The target is a COX assembly mitochondrial protein from Phytophthora, possibly a single domain of it.

Target sequence: MHAPLDRPHPDCQAEIKALLECHENNPYAKFFGACGEVKTALDHCFKNEKIRMRSENFKHAKASDAYVRQKMQERRDRVAAEEKAREEANKAAAAN

Starting binder, a 70-residue minibinder: SREEMRMMIIMAELQKLLEAAEGDSPEEKREKAMRFLARKGLSPEEAEPVFRKVYPQVEMLASLRAMAAQ

The site is largely helical. Binder helix 1 meets the target's Tyr28, Lys30, Phe31 and Phe32. Binder helix 3 runs from the target's Phe31, past His23, to a hydrophobic patch formed by Ile16, Leu19 and Leu20. All structures and outcomes here are computed, and none has been measured. Each trial makes substitutions in the reference, the best binder so far, and is compared with it.

## Trial 1: positions 64 and 70

Changing leucine 64 to valine and glutamine 70 to leucine leaves predicted binding unchanged. The smaller but still hydrophobic Val64 keeps the target's Ile16, Leu19 and Leu20 and adds Leu42. Position 70, in the binder's tail, goes from marginal contact to none that persists. The starting design remains the reference.

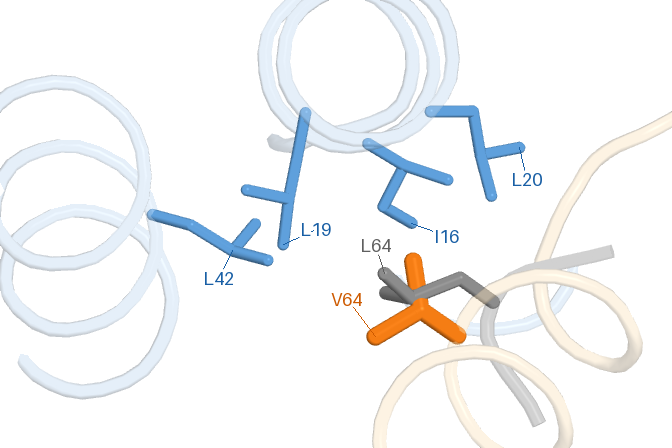
Leucine 64 to valine beside the target's Ile16, Leu19, Leu20 and Leu42, with the old side chain gray, the new orange and target residues blue. In every panel, a dashed line is a polar contact in that particular model; the discussion ignores those that don't recur across predictions.

## Trial 2: positions 9 and 68

With isoleucine 9 to leucine and alanine 68 to aspartate, the design ranks worse and cannot be placed reliably. Ile9 only grazed the target's Tyr28, and Ala68 the stretch from Gln13 to Leu20. A charge beside hydrophobic residues may be costly, but the two substitutions cannot be separated.

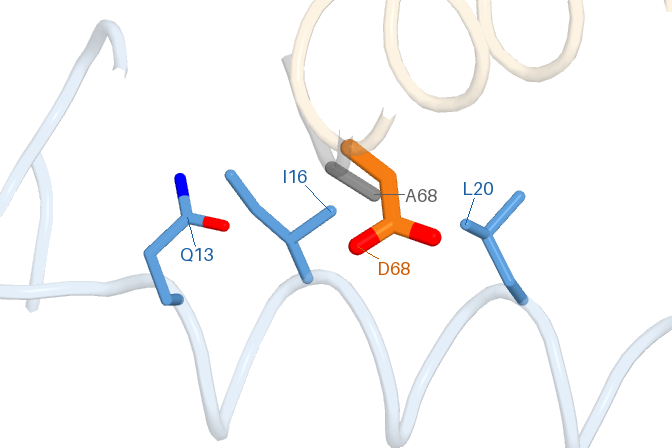
Alanine 68 to aspartate, with the target's Gln13, Ile16 and Leu20.

## Trial 3: positions 11 and 64

Methionine 11 to isoleucine with leucine 64 to serine greatly reduces predicted binding, leaving no dependable pose. Met11 lay against the target's Phe31 and Phe32, where a branched residue may fit poorly. Serine, small and polar, is unlikely to replace leucine on the hydrophobic patch. Either could be responsible.

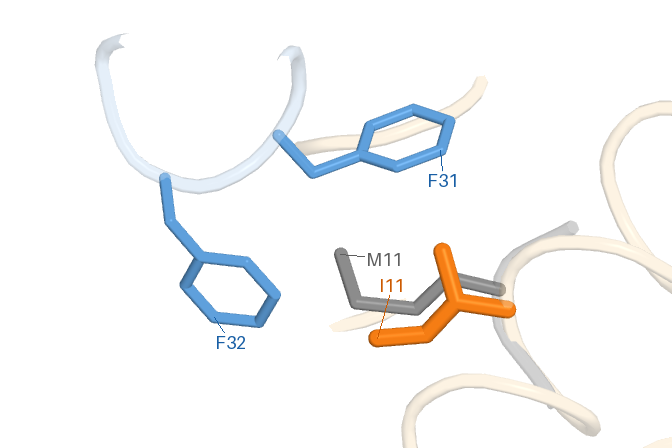
Methionine 11 to isoleucine, overlaid on the reference pose, with the target's Phe31 and Phe32.

## Trial 4: positions 57 and 68

Glutamine 57 to phenylalanine and alanine 68 to leucine leave the ranking about level. Phe57 adds the target's His23 and Lys30 to the existing Phe31 contact, and Leu68 settles against Ile16, Lys17 and Leu20. More contact does not by itself make a better design.

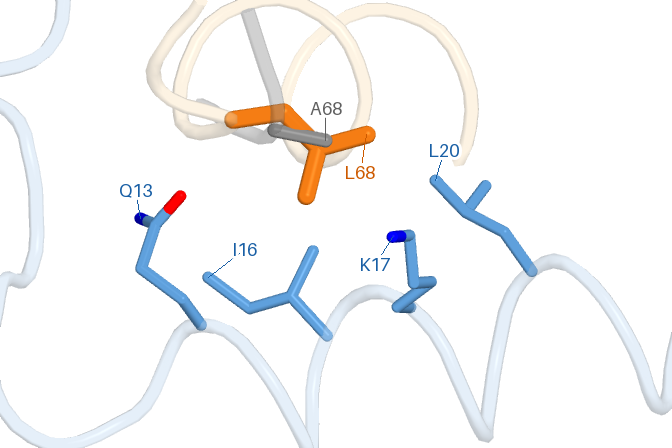
Alanine 68 to leucine, with the target's Gln13, Ile16, Lys17 and Leu20.

## Trial 5: position 61

Predicted binding is unchanged by leucine 61 to methionine. The longer side chain keeps the target's His23 and reaches Leu20. Elsewhere, binder Gln57 gains a hydrogen bond to the backbone of target Lys30, while binder Met67 loses target Phe46, so gains and losses may cancel.

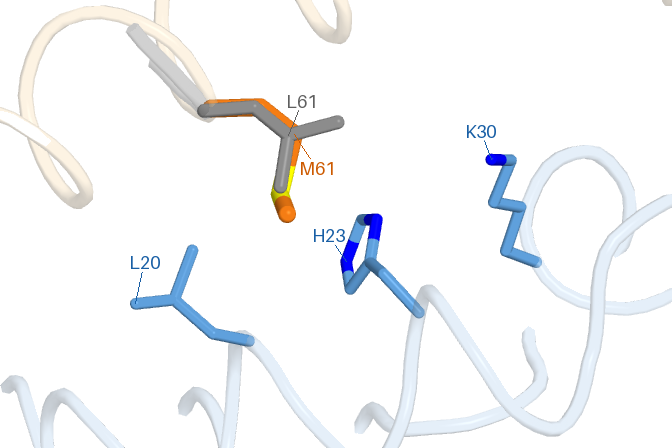
Leucine 61 to methionine, with the target's Leu20, His23 and Lys30.

## Trial 6: positions 15 and 64

The design carrying glutamine 15 to glutamate and leucine 64 to alanine ranks far worse, with its placement uncertain. Gln15 formed a hydrogen bond with the target's Lys30, a partner that should also suit glutamate. Suspicion therefore falls on alanine, probably too short to cover the hydrophobic patch.

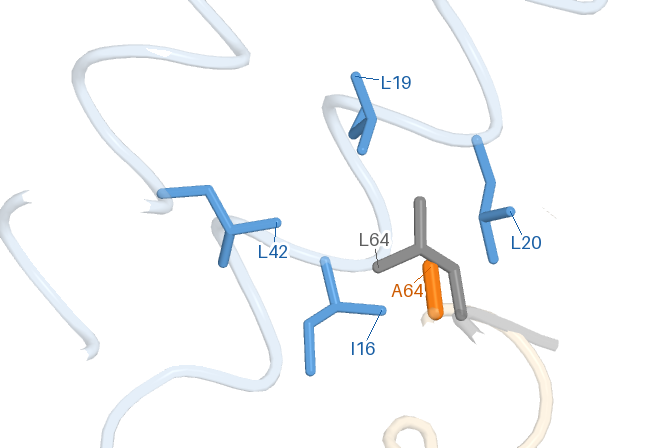
Leucine 64 to alanine, with the target's Ile16, Leu19, Leu20 and Leu42.

## Trial 7: positions 15 and 65

Glutamine 15 to arginine with arginine 65 to asparagine sharply reduces predicted binding, and no reliable pose emerges. Arg65 had only brushed the target's Leu20. Arg15 would bring a positive charge beside the target's Lys30, making repulsion a plausible, though untested, cause.

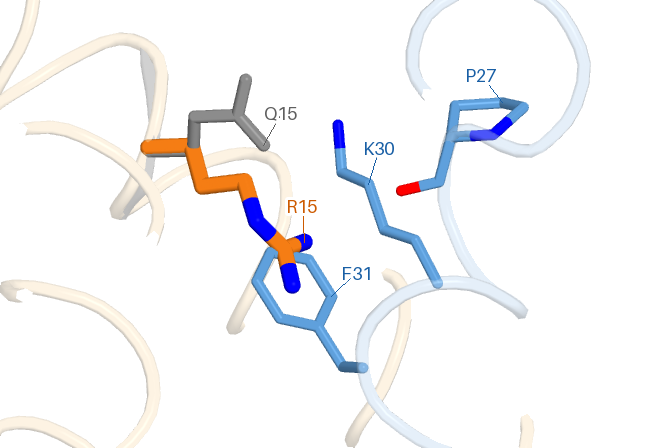
Glutamine 15 to arginine, overlaid on the reference pose, with the target's Pro27, Lys30 and Phe31.

## Trial 8: positions 15 and 68

Combining glutamine 15 to methionine with alanine 68 to leucine makes little difference to the ranking. Met15 gives up the hydrogen bond but rests against the target's Lys30 and Phe31, while Leu68 again covers Ile16, Lys17 and Leu20. Nonpolar packing may compensate for the lost bond.

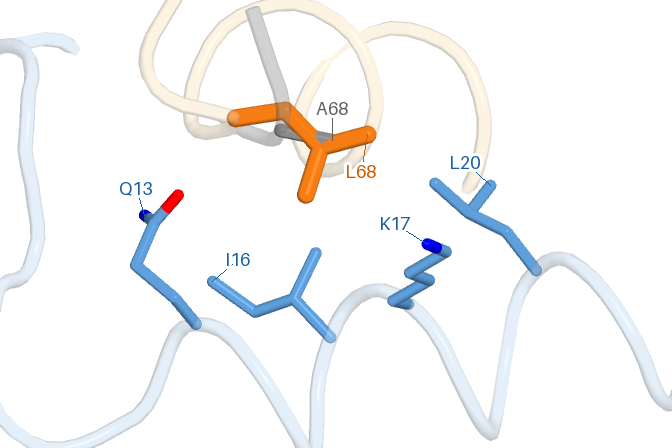
Alanine 68 to leucine beside the target's Gln13, Ile16, Lys17 and Leu20.

## Trial 9: positions 8 and 70

Methionine 8 to asparagine and glutamine 70 to asparagine leave predicted binding unchanged. Asn8 still meets the target's Tyr28, and Asn70 finds no lasting partner. Neither original side chain seems essential.

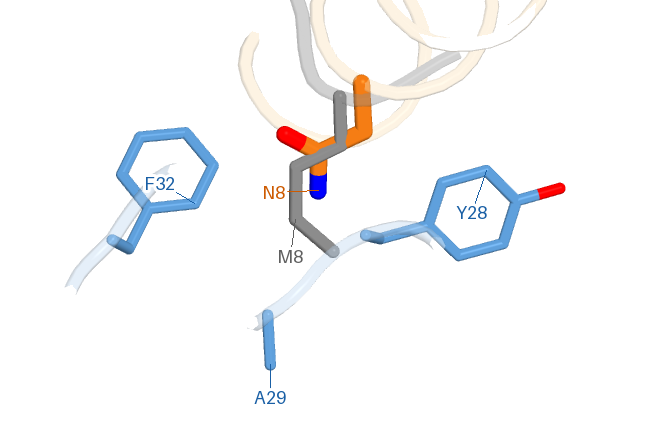
Methionine 8 to asparagine, with the target's Tyr28, Ala29 and Phe32.

## Trial 10: positions 61 and 68

With leucine 61 to methionine and alanine 68 to asparagine, the design ranks about the same. Met61 again spans the target's Leu20 and His23. Asn68 forms hydrogen bonds to the target's Gln13 and, through backbone, to Arg7. Such peripheral bonds may do little more than replace bonds to water.

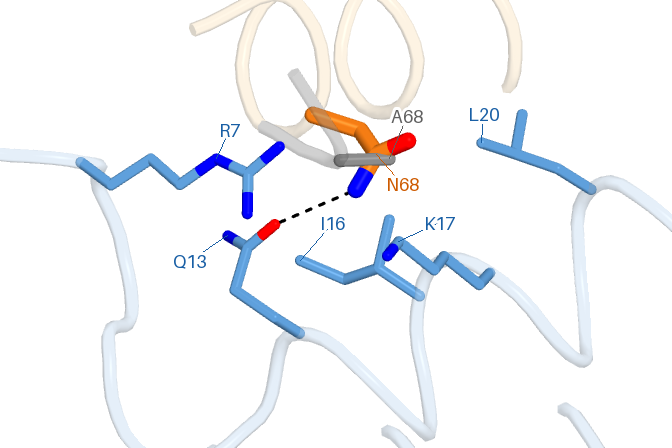
Alanine 68 to asparagine, with the target's Arg7, Gln13, Ile16, Lys17 and Leu20.

## Trial 11: position 65

Arginine 65 to phenylalanine has no clear effect on predicted binding. The ring turns a glancing contact with the target's Leu20 into packing, but binder Met67 loses target Phe46, perhaps offsetting the gain.

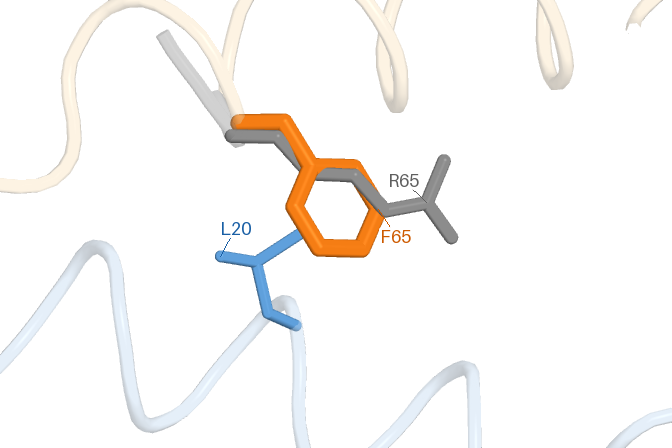
Arginine 65 to phenylalanine, with the target's Leu20.

## Trial 12: positions 9 and 68

The ranking holds steady under isoleucine 9 to arginine and alanine 68 to leucine. Arg9, like isoleucine, scarcely reaches the target's Tyr28. Leu68 makes its usual contacts with the target's Ile16, Lys17 and Leu20, again without evident benefit.

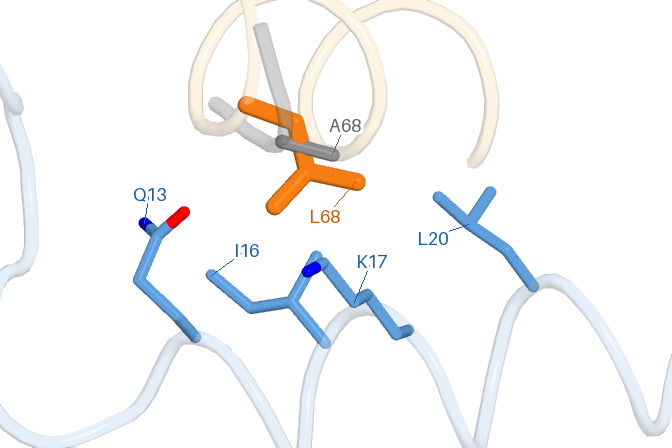
Alanine 68 to leucine, shown with the target's Gln13, Ile16, Lys17 and Leu20.

## Trial 13: positions 15 and 54

Glutamine 15 to leucine with valine 54 to tyrosine ranks far worse, and the pose becomes unreliable. Both original residues touched the target's Phe31. Leucine cannot form the hydrogen bond to the target's Lys30, but methionine was tolerated without it, so crowding by the bulky tyrosine is a reasonable suspect.

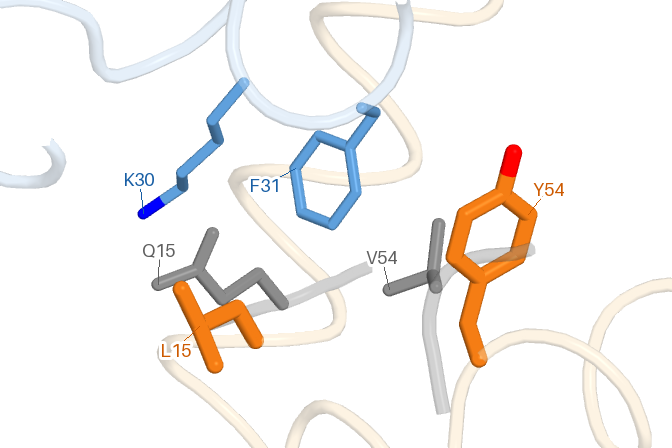
Glutamine 15 to leucine and valine 54 to tyrosine, with the target's Lys30 and Phe31.

## Trial 14: positions 57 and 61

Glutamine 57 to methionine with leucine 61 to methionine improves predicted binding, and both enter the reference. Met57 extends from the target's Phe31 to His23 and Lys30, Met61 adds Leu20, and binder Leu64 gains target Leu42. Met61 alone was neutral, which points to Met57 or the pairing. Phe57 reached the same residues without benefit, so flexibility may matter.

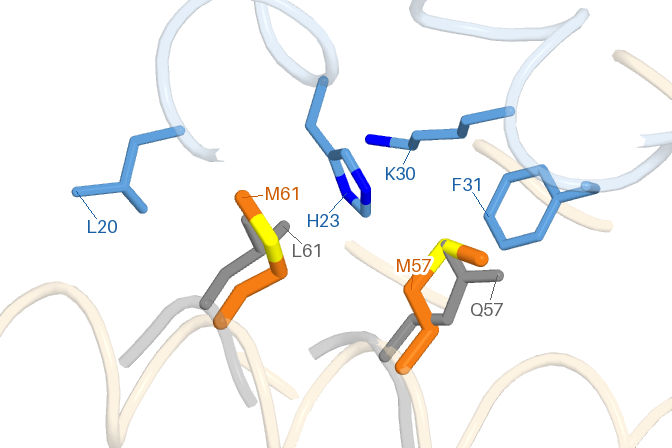
Glutamine 57 and leucine 61, each to methionine, with the target's Leu20, His23, Lys30 and Phe31.

## Trial 15: position 8

Methionine 8 to glycine ranks better and is carried forward. Packing against the target's Tyr28 and Phe32 dwindles to a light touch, while binder Met11 loses target Phe32 and binder Gln15 loses target Phe31. These losses do not explain the gain, though removing bulk might relieve strain.

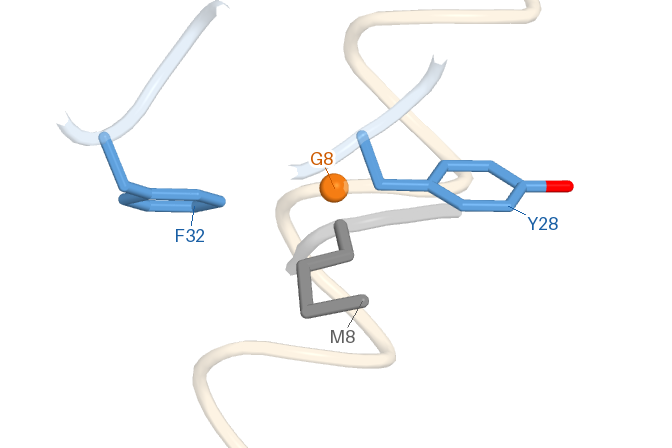
Methionine 8 to glycine, with the target's Tyr28 and Phe32.

## Trial 16: positions 9 and 15

Predicted binding is improved by isoleucine 9 to proline with glutamine 15 to glutamate, giving a new reference. Pro9 lies against the target's Tyr28, which isoleucine only grazed. Glu15 turns the hydrogen bond with the target's Lys30 into a salt bridge and regains Phe31. Binder Glu4 and Met11 also pick up target Phe32. Charge pairing and closer packing may both contribute.

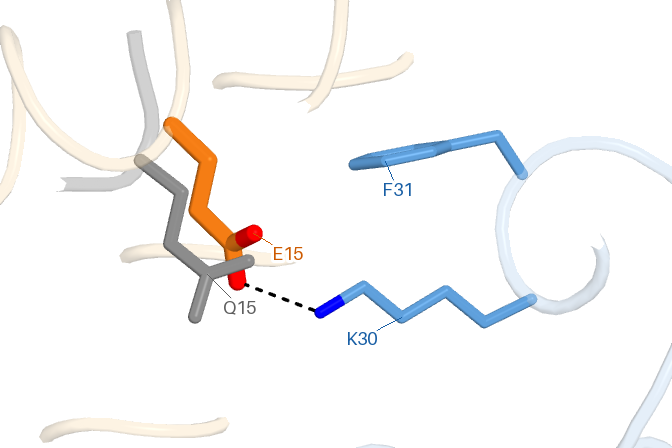
Glutamine 15 to glutamate, with the target's Lys30 and Phe31.

## Trial 17: positions 8 and 15

Glycine 8 to lysine with glutamate 15 to alanine greatly reduces predicted binding. Ala15 loses the salt bridge to the target's Lys30 and hardly reaches Phe31. Lys8 restores bulk against the target's Tyr28 and Phe32, and binder Glu4 loses that Phe32 contact. Both substitutions plausibly undo earlier gains.

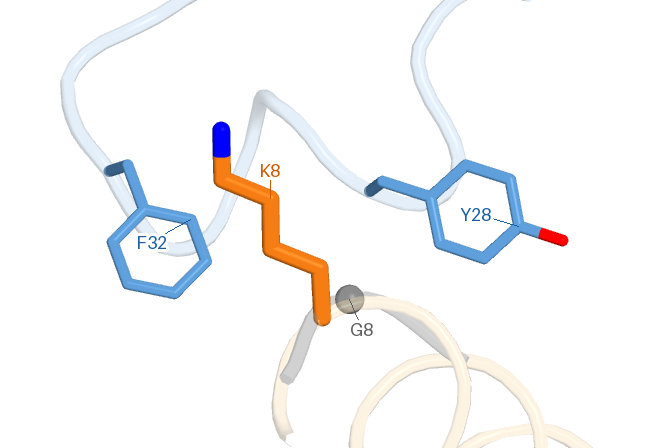
Glycine 8 to lysine, with the target's Tyr28 and Phe32.

## Trial 18: positions 64 and 70

With leucine 64 to asparagine and glutamine 70 to leucine, the design ranks far worse and has no trustworthy pose. Gln70 lacked a steady partner, and Leu70 was tolerated in trial 1. The likelier cause is a polar amide facing the target's Ile16, Leu19, Leu20 and Leu42.

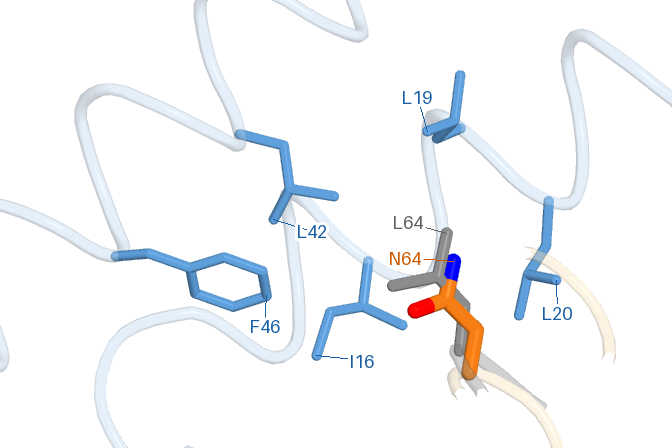
Leucine 64 to asparagine, overlaid on the reference pose, with the target's Ile16, Leu19, Leu20, Leu42 and Phe46.

## Trial 19: position 15

Glutamate 15 to methionine reduces predicted binding and is not kept. Met15 retains the target's Phe31 but loses the salt bridge to Lys30, and binder Leu64 loses target Leu42. This single substitution establishes a predicted preference for glutamate over methionine, probably because of its charge.

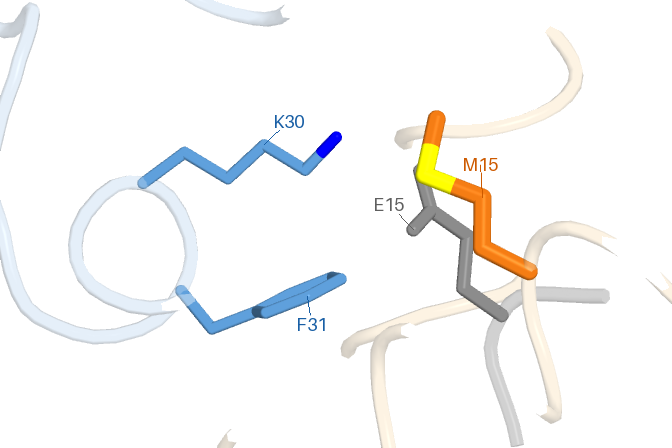
Glutamate 15 to methionine, with the target's Lys30 and Phe31.

## What the target favors

The best design comes from trial 16 and carries Gly8, Pro9, Glu15, Met57 and Met61. It ranks far better than the start, and its interface is predicted with confidence.

Final sequence: SREEMRMGPIMAELEKLLEAAEGDSPEEKREKAMRFLARKGLSPEEAEPVFRKVYPMVEMMASLRAMAAQ

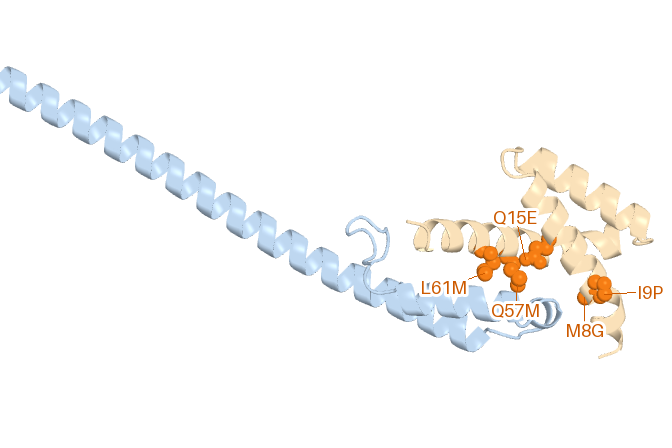
The final complex, with the target pale blue, the binder pale orange and side chains that differ from the start as orange spheres.

The predictions favor a binder that holds both ends of the site. At one end, binder Met11, Glu15, Lys53, Val54 and Met57 surround the target's Phe31. Position 15 is best served by an acidic side chain facing the target's Lys30, and position 8 by glycine, with Pro9 and Ala12 against the target's Tyr28. In the middle, flexible methionines at 57 and 61 cover the target's His23. At the other end, position 64 calls for a hydrophobic side chain such as leucine or valine on the target's Ile16, Leu19, Leu20 and Leu42, with binder Met67 alongside.

The clearest thing to avoid is a very small or polar residue at 64. Arginine or alanine at 15, tyrosine at 54, isoleucine at 11, lysine at 8 and aspartate at 68 are also suspect, although all these warnings rest on paired substitutions. Extra contacts at binder positions 65 and 68 bring no predicted advantage.